The target was a thioredoxin-like fold domain-containing protein from Candidatus Saccharibacteria. The site lay mainly along a helical stretch rich in charged side chains, with neighbouring loops and strands forming its rim.

Target sequence: MRVVVVYKQATDYARRVDEFLEDFKRQTGRELETLDPDTREGSGFAQTYDVVEYPTIIAISDDGQIQNQWKGLPLPTLSEVSYYV

The binder was a nanobody (VHH) of 124 residues, which began as: QVQLVETGGGLVQPGGSLRLSCTASGFTFSEYYMNWVRQAPGKGLEWLSGITRSSGRISYADSVKGRFTISRDNAKNTLYLQMNSLQPDDTAVYFCARDPPGPYIYYDYDDMYWGQGTQVTVSS

Backbone model:
Amino acid sequence: MRVVVVYKQATDYARRVDEFLEDFKRQTGRELETLDPDTREGSGFAQTYDVVEYPTIIAISDDGQIQNQWKGLPLPTLSEVSYYV
Amino acid sequence: QVQLVETGGGLVQPGGSLRLSCTASGFTFSEYYMNWVRQAPGKGLEWLSGITRSSGRISYADSVKGRFTISRDNAKNTLYLQMNSLQPDDTAVYFCARDPPGPYIYYDYDDMYWGQGTQVTVSS
């Protein structure tokens, strides 16, 4: 199971994502993978999973199937996301 | 009586460095996302950098990335901005700003709390 947060830093919404990521690590001991859609890797990921709204949190099974997805603000709860890690 | 007091501004030659401090009082500093913002003469506000409550994540505007470093000391209720390689375009009033409390939702800039600012002038 792979949980990825797709967002761009230095944006109005990014502060909220950064606080979420810090809280998630504090609560679970786990760091979520992040991808910037303006990078080569992040752009490729966003194209593959049709991510066009930011921030997006996406849970993907080991065979590449989307298990859950949360688009935009507000972000889901820490518990909702931690279910997939 | 939330207060944010910026210090450390002044006159510096191009290529020089300054370290700004922002001392917080009247609230629990460690519970808030903190920001640096500047306003050049005759210009609007420009967000520069932000730091999470425990310094786990830090962000910079492209205009200052690699030259400025934000940090905080929650035990001293102080936010810092180390500014290196200063240029005339960095001349501005620099403000410390506190985000509102709360969950991961929208808020207005009117909900933020601002310091008085400190003047930074970069001139030969």
């Amino acid at each position: 199971m792979r949980v990825v947060v797709v967002y761009k830093q230095a944006t109005d919404y990014a502060r909220r994502v950064d606080e979420f990521l810090e809280d998630f690590k504090r609560q679970t001991g786990r760091e979520l993978e992040t991808l910037d859609p303006d990078t080569r890797e992040g752009s490729g990921f966003a194209q593959t999973y049709d991510v066009v709204e930011y921030p997006t949190i996406i849970a993907i099974s080991d065979d590449g199937q989307i298990q859950n997805q949360w688009k935009g603000l507000p972000l889901p709860t820490l518990s909702e996301v931690s279910y997939y890690v | 009586q939330v207060q944010l007091v910026e210090t450390g501004g002044g006159l510096v030659q191009p290529g020089g460095s300054l370290r700004l401090s922002c001392t917080a009082s009247g609230f629990t500093f460690s519970e808030y996302y903190m920001n640096w913002v500047r306003q050049a003469p005759g210009k609007g506000l420009e967000w520069l950098s932000g730091i999470t409550r425990s310094s786990g994540r830090i962000s910079y505007a492209d205009s200052v990335k690699g030259r400025f470093t934000i940090s905080r000391d929650n035990a001293k209720n102080t936010l810092y901005l180390q500014m290196n390689s200063l240029q005339p375009d960095d001349t501005a009033v620099y403000f410390c700003a506190r985000d509102p409390p709360g969950p991961y939702i929208y808020y207005d800039y009117d909900d933020m709390y601002w310091g008085q600012g400190t003047q930074v002038t970069v001139s030969s």

All structures and binding effects described here were computed, and experiments would be needed to confirm them. Residues are numbered sequentially along each chain, not by an antibody scheme.

In the starting model, the binder's CDR2 loop lay against target D18, E19, E22 and D23, while its CDR3 loop met target R15 and R16. Each design made one or more swaps in the baseline, meaning the best binder so far.

The first design made the swap Y104→V in CDR3. The tyrosine had rested against target E19, F20 and L75 and hydrogen-bonded to D23. The predicted verdict on binding was an improvement, and the swap was kept. V104 made a backbone hydrogen bond with target R16, and binder I105 gained contact with target L73. The smaller side chain may have let the loop settle more comfortably.

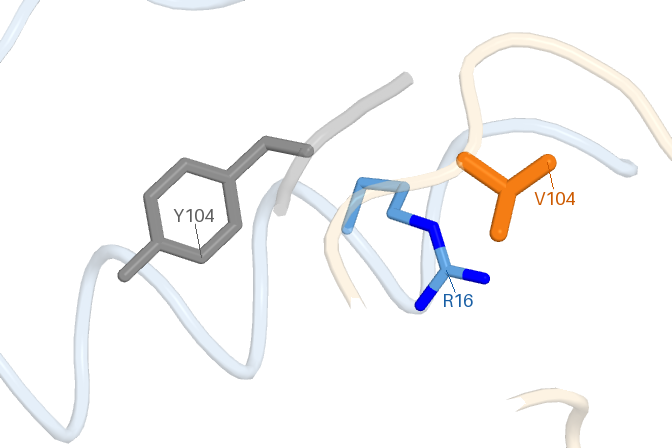
Y104→V near target R16, with the old binder laid onto the new pose; the old side chain is gray, the new one orange and the target blue. Only one of the repeated predictions is pictured each time, with dashes for its possible hydrogen bonds; only those that persist from model to model count as bonds in the text.

Next came G56→N with P103→W. The glycine, in CDR2, had made a backbone hydrogen bond with target E22, and the proline, in CDR3, had grazed target R16. This binder was predicted to stick far worse than the baseline. It could not be placed reliably on the target, so there were no contacts to show which swap was responsible.

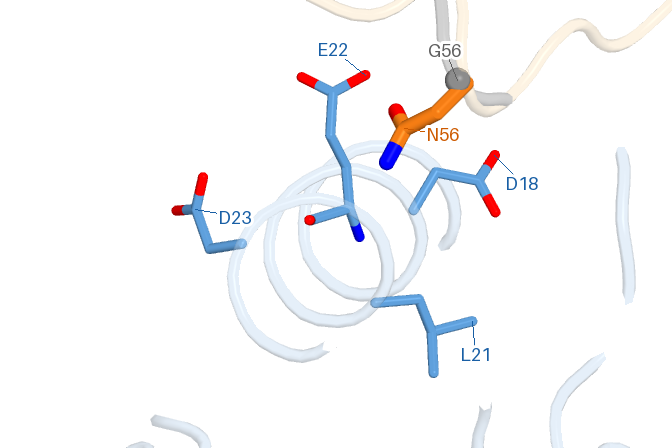
G56→N laid onto the earlier design's pose, beside target D18, L21, E22 and D23.

Another design combined E31→K, P100→A, V104→F and M112→G. Binder E31 had no lasting contact, P100 and M112 had brushed target R16 and R15 respectively, and V104 had its backbone bond with R16. The model estimated that these swaps greatly diminished binding. No dependable pose emerged. Returning a large ring to position 104 may have contributed, but that change was not tested alone.

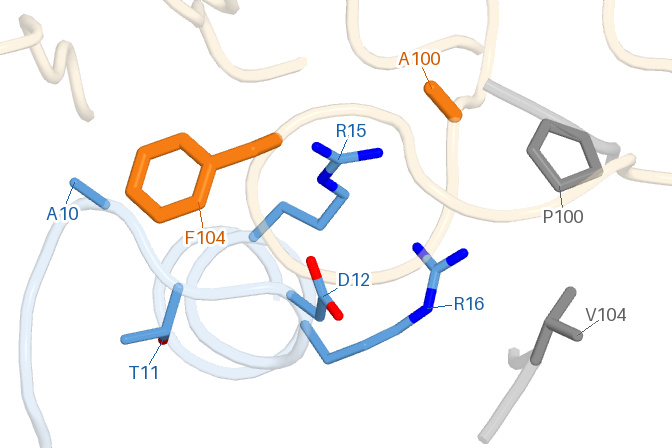
V104→F and P100→A laid onto the earlier design's pose, near target D12, R15 and R16.

G56→R was then paired with Y107→I. The glycine had its backbone bond with target E22, and the tyrosine had both leaned on and hydrogen-bonded to target R15. The computed interaction was far weaker than the baseline's, with no convincing placement. Losing the ring beside R15 could have hurt, as could bringing a positive charge near target K25 and R26.

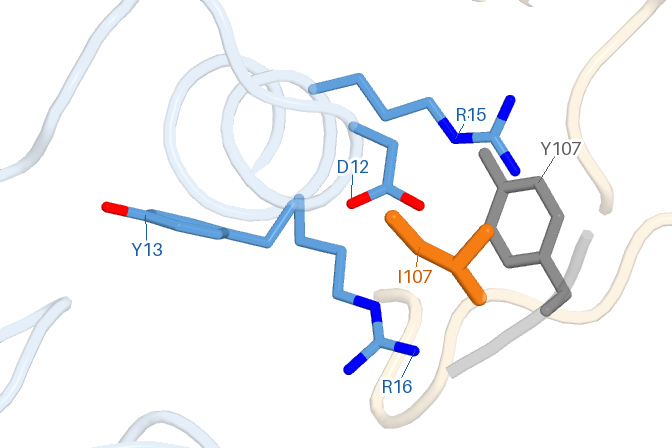
Y107→I among target D12, Y13, R15 and R16.

S54→G and I58→T both fell in CDR2. The serine had touched target E22 and made a backbone hydrogen bond with it, while the isoleucine had just reached target Q9. With these in place, the binder plausibly bound better, according to the prediction, and it became the baseline. G54 kept the backbone bond, which evidently needed no side chain, and T58 stayed marginal. Binder S59 exchanged hydrogen bonds with target Q9 and D18 for one with the backbone of A10. These small shifts did not clearly explain the gain.

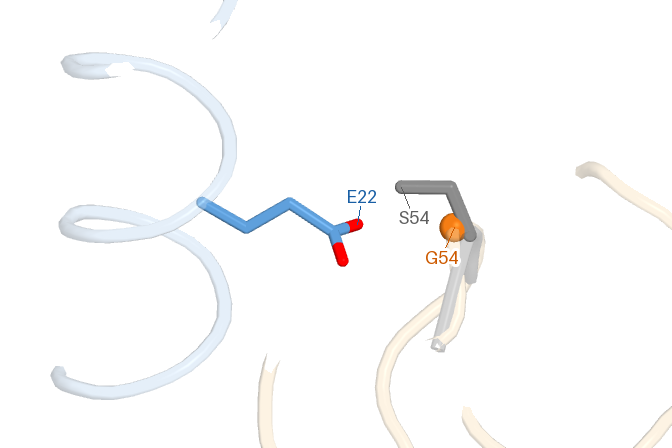
S54→G beside target E22.

The following design carried G56→F, P100→A, V104→H and Y107→F. Beforehand, G56 and V104 had backbone bonds with target E22 and R16 respectively, P100 had no stable contact, and Y107 lay hydrogen-bonded against target R15. In the model this variant looked like a better binder, and all four swaps were carried forward.

F56 kept the backbone bond and spread its ring over target L21, E22, K25 and E31. Charged residues have nonpolar stems, so together with a leucine they can offer a ring a good surface. F107 lay against target D12 and R15 and bonded to D12 backbone to backbone. A100 gained a backbone bond with target R16, as did binder G102 and I105, while H104 only skimmed target P74. Both loops seemed better seated, though no single swap could take the credit.

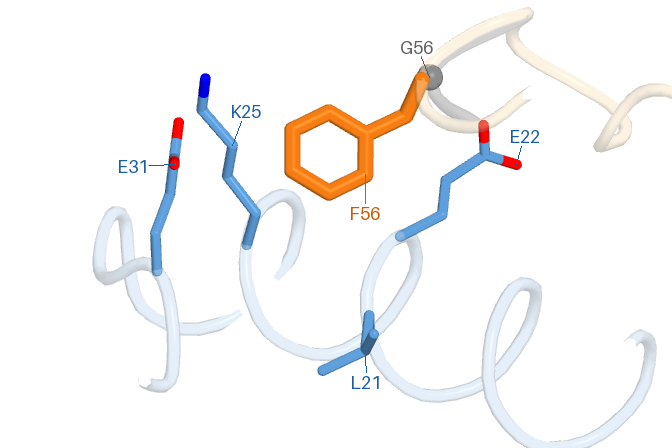
G56→F with target L21, E22, K25 and E31.

F56→G and F107→Y then reversed two of those swaps, replacing the rings that sat by target L21 and K25 and by target D12 and R15. The computed verdict was that binding worsened sharply, so both phenylalanines stayed. G56 retained only its backbone bond, Y107 shifted onto target R16, and binder A100 and I105 lost their backbone bonds with the target arginines. At least one of the phenylalanines therefore appeared important.

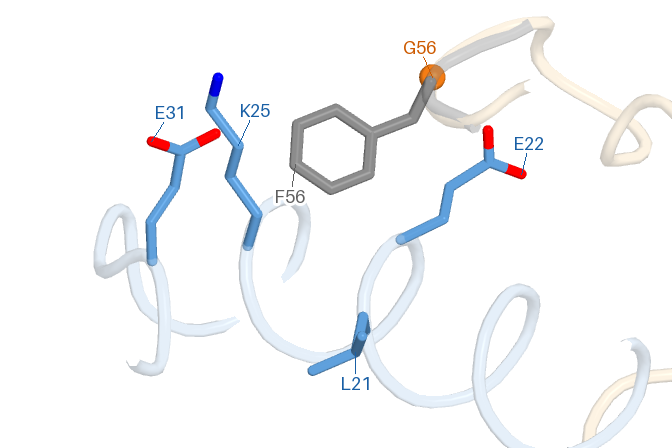
F56→G facing target L21, E22, K25 and E31.

G102→S was tried alone, at a CDR3 glycine that had made a backbone hydrogen bond with target R16. The binder bearing it was expected to stick worse than the baseline, and it was set aside. The serine held no persistent contact. Glycine allows backbone angles that other residues resist, and in this version of the loop that freedom may have supported the bond.

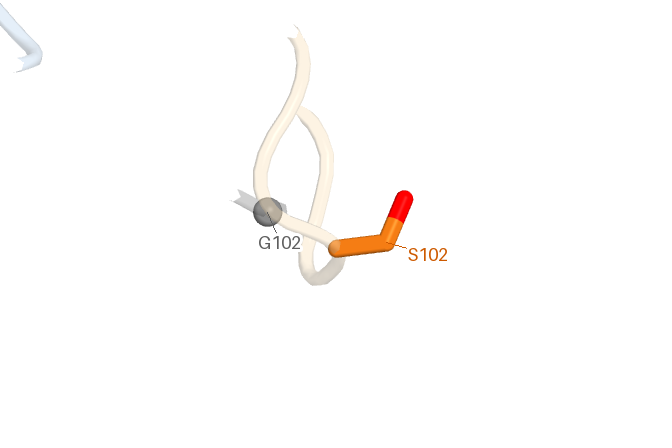
G102→S, with no target residue close enough to be drawn.

F29→L, I105→D and M112→L came together. Of the three old binder residues, only I105 had steadily engaged the target, through backbone bonds with R15 and R16. The model estimated that the swaps boosted binding, and they joined the baseline. Neither leucine made lasting contact, D105 kept just the bond with R15, and binder Y106 lost its own backbone bond to that arginine. A negative charge near two target arginines might have helped, but the contacts themselves did not account for the result.

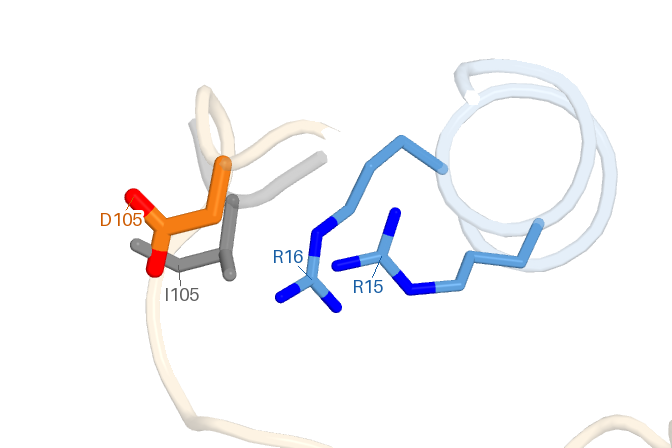
I105→D near target R15 and R16.

The single swap F56→R replaced the ring lying across target L21, E22, K25 and E31. Carrying it, the binder formed a far weaker predicted interaction than the baseline and had no trustworthy pose. Because nothing else changed, the loss belonged to position 56. Arginine probably could not reproduce the ring's nonpolar packing, and target K25 and R26 may have repelled it despite the nearby glutamates.

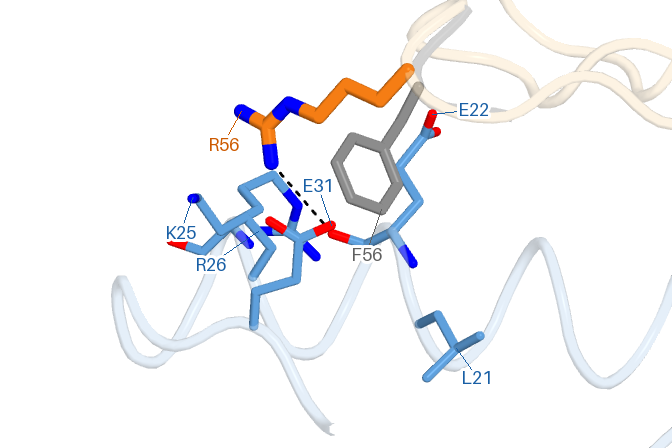
F56→R among target L21, E22, K25, R26 and E31.

In CDR3, P103→W was combined with Y106→H. The proline had lightly touched target R16 and L73, and the tyrosine had nestled against target D12, Y13 and L73. The calculation suggested that this binder bound much worse, and it was dropped. W103 pressed more fully on R16 and L73, but H106 only grazed target D12 and R15, and binder A100, D105 and F107 lost backbone bonds. The added bulk apparently did not make up for a loosened loop.

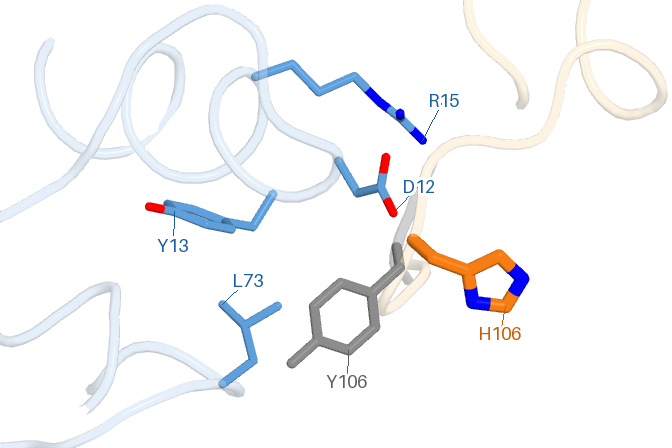
Y106→H beside target D12, Y13, R15 and L73.

T52→Y, R53→K, F56→W and S59→Q all altered CDR2. T52 had sat against target D18, E19 and E22, and R53 had formed salt bridges with target E19 and D23. F56 had covered the patch around target L21, and S59 had hydrogen-bonded to target Q9 and A10. Computationally, the variant looked like a far worse binder than the baseline, and its position was unresolved. Three larger side chains may have crowded a close-fitting loop.

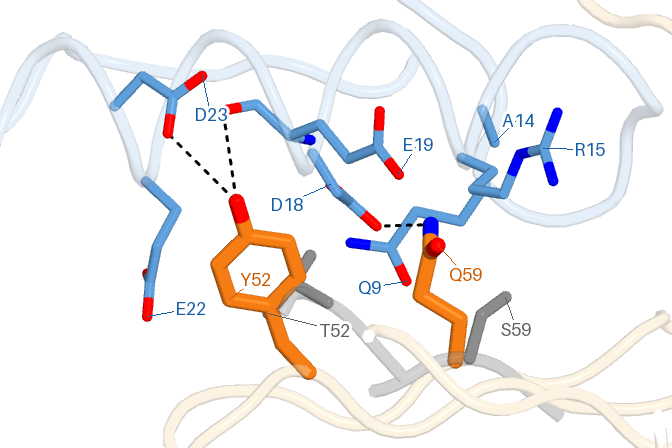
T52→Y and S59→Q, with target residues including Q9, D18, E19 and E22.

T52→S and F56→G made two side chains smaller. The threonine had packed along the target's acidic stretch and hydrogen-bonded to E22, which the phenylalanine also touched. The predicted verdict was much poorer binding, with no reliable pose, and the baseline stood. Removing both a methyl group and a ring probably cost packing, though their shares could not be separated.

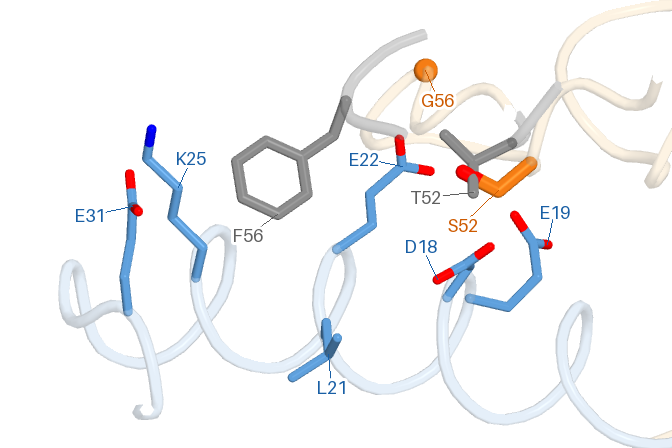
F56→G and T52→S laid onto the earlier design's pose, near target D18, E19, L21, E22, K25 and E31.

F56→G appeared again, now with A100→P, G102→S and H104→Y. F56 had occupied its usual patch, A100 and G102 had backbone bonds with target R16, and H104 had rested on target P74. This binder was modelled as sticking worse than the baseline and was not kept. G56 lost the ring's packing, P100 and Y104 made only glancing contacts, and binder R53 lost a backbone bond with target E22. Binder S102 and P103 both made backbone bonds with R16, so serine did not always prevent that contact. The missing ring was a likely contributor.

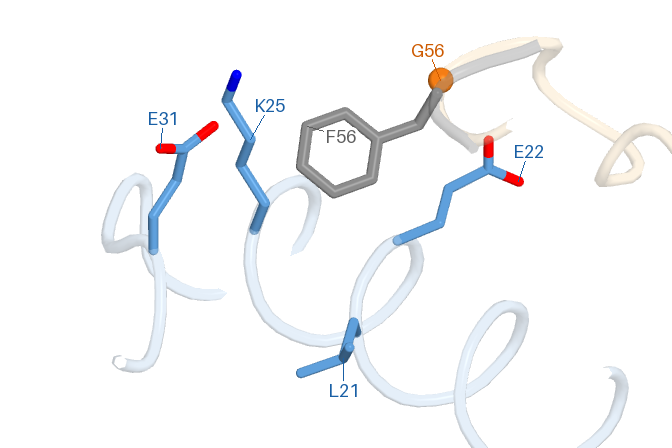
F56→G next to target L21, E22, K25 and E31.

R53→N, D99→Q, H104→L and Y106→N spanned both loops. R53 had paired with target E19 and D23, and D99 with target R15 and R16. H104 had touched target P74, and Y106 target D12, Y13 and L73. The model estimated that binding fell steeply, and the baseline was unchanged. There was no credible pose to inspect, but neutralizing two salt-bridging residues while removing two rings could reasonably have undone the fit.

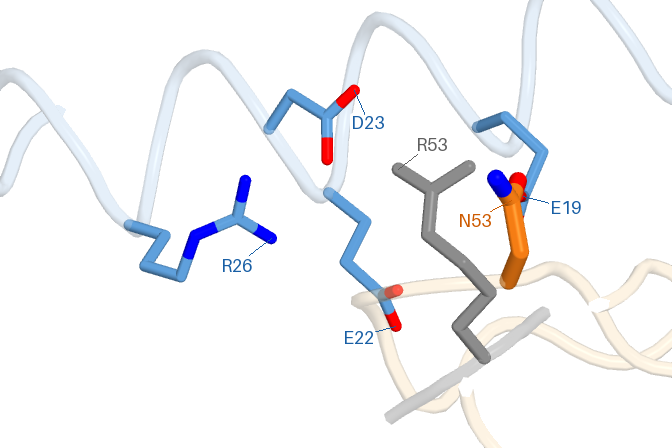
R53→N laid onto the earlier design's pose, by target E19, E22, D23 and R26.

G102→S was next paired with P103→E. The glycine had its backbone bond with target R16, and the proline had brushed target R16 and L73. With this pair in place, the binder plausibly bound better in the model, and both swaps entered the baseline.

Neither new residue held a steady contact. Instead, binder P101 settled against target R15, R16 and E19, while binder D99 and A100 lost their links to R16. The loop may have rearranged, with the extra negative charge suiting the nearby arginines. Since G102→S alone had been unfavorable, the glutamate or the combination seemed responsible, although the baseline had also changed in between.

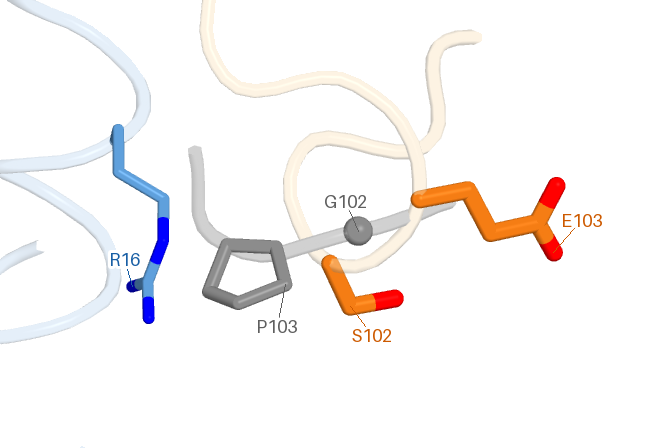
G102→S and P103→E near target R16.

Another design brought G54→N, R57→S, D99→E and D105→T. G54 had a backbone bond with target E22, and R57 had hydrogen-bonded to target Y7, touched L21 and formed a salt bridge with D18. D99 and D105 had salt bridges with target R15 and R16 respectively. The predicted interaction was far weaker than the baseline's, and no firm placement was found. Losing the charges at 57 and 105 was a possible cause, though the other swaps could also have mattered.

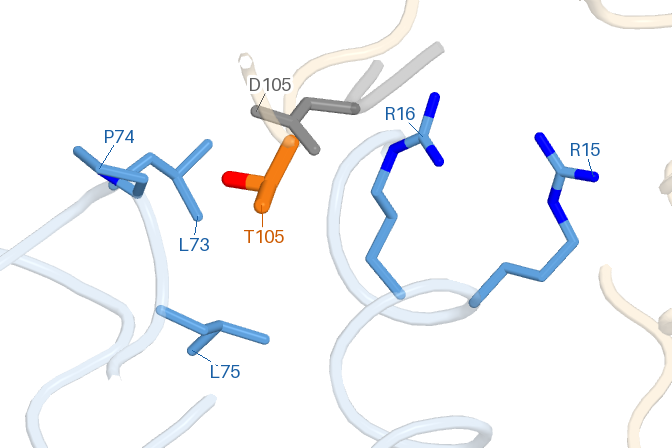
D105→T among target R15, R16, L73, P74 and L75.

F56→I, R57→L and F107→L put branched nonpolar side chains at three positions. F56 had covered target L21, E22, K25 and E31, R57 had engaged target Y7, D18 and L21, and F107 had lain on target D12 and R15. In the prediction this variant looked like a much worse binder, and it was discarded. I56 packed only against target E22 and R26, and L57 lost the salt bridge and hydrogen bond. L107 preserved the old contacts, although binder P101 slipped off the target arginines. Nonpolar character alone seemed a poor substitute for a broad ring and a paired charge.

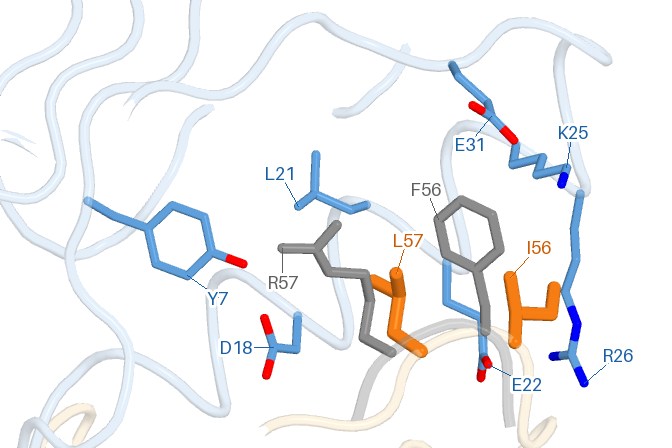
F56→I and R57→L, with target residues including Y7, D18, L21, E22 and R26.

The best design overall was the one that added G102→S and P103→E, and it was predicted to bind far better than the start, with a confidently modelled interface. Relative to the start, it also carried F29→L, S54→G, G56→F, I58→T, P100→A, Y104→H, I105→D, Y107→F and M112→L.

Its sequence was: QVQLVETGGGLVQPGGSLRLSCTASGFTLSEYYMNWVRQAPGKGLEWLSGITRGSFRTSYADSVKGRFTISRDNAKNTLYLQMNSLQPDDTAVYFCARDAPSEHDYFDYDDLYWGQGTQVTVSS

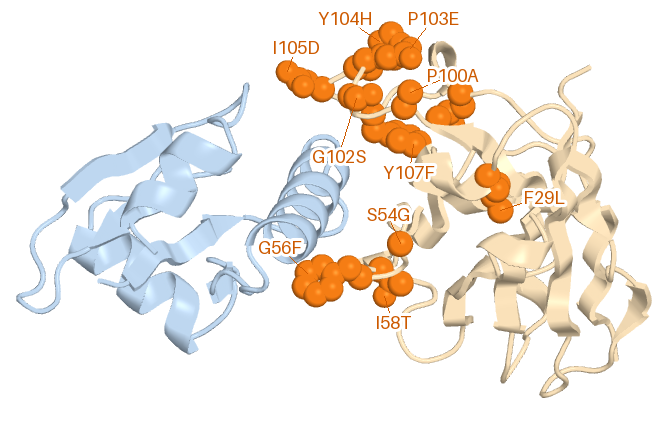
The whole final complex, with the target pale blue, the binder pale orange and the side chains that differ from the start as orange spheres.

Taken together, the predictions favored a binder that matched the helix's charges and placed aromatic rings on either side. In CDR2, that meant R53 against target E19 and D23, R57 against target D18 and Y7, and compact residues at 52 and 54 beside target E22. Phenylalanine at 56, lying over target L21 and K25, had the most direct support.

In CDR3, they favored acidic D99 and D105 facing target R15 and R16, with P101 packed alongside, Y106 on target D12, Y13 and L73, and F107 on target D12 and R15. Backbone hydrogen bonds ran through both loops, so loop shape probably mattered along with side-chain chemistry.

The predictions argued against arginine at 56. With less certainty, because those swaps came in groups, they also argued against removing the rings at 56, 106 or 107, neutralizing the salt bridges, crowding position 52, or placing tryptophan at 103.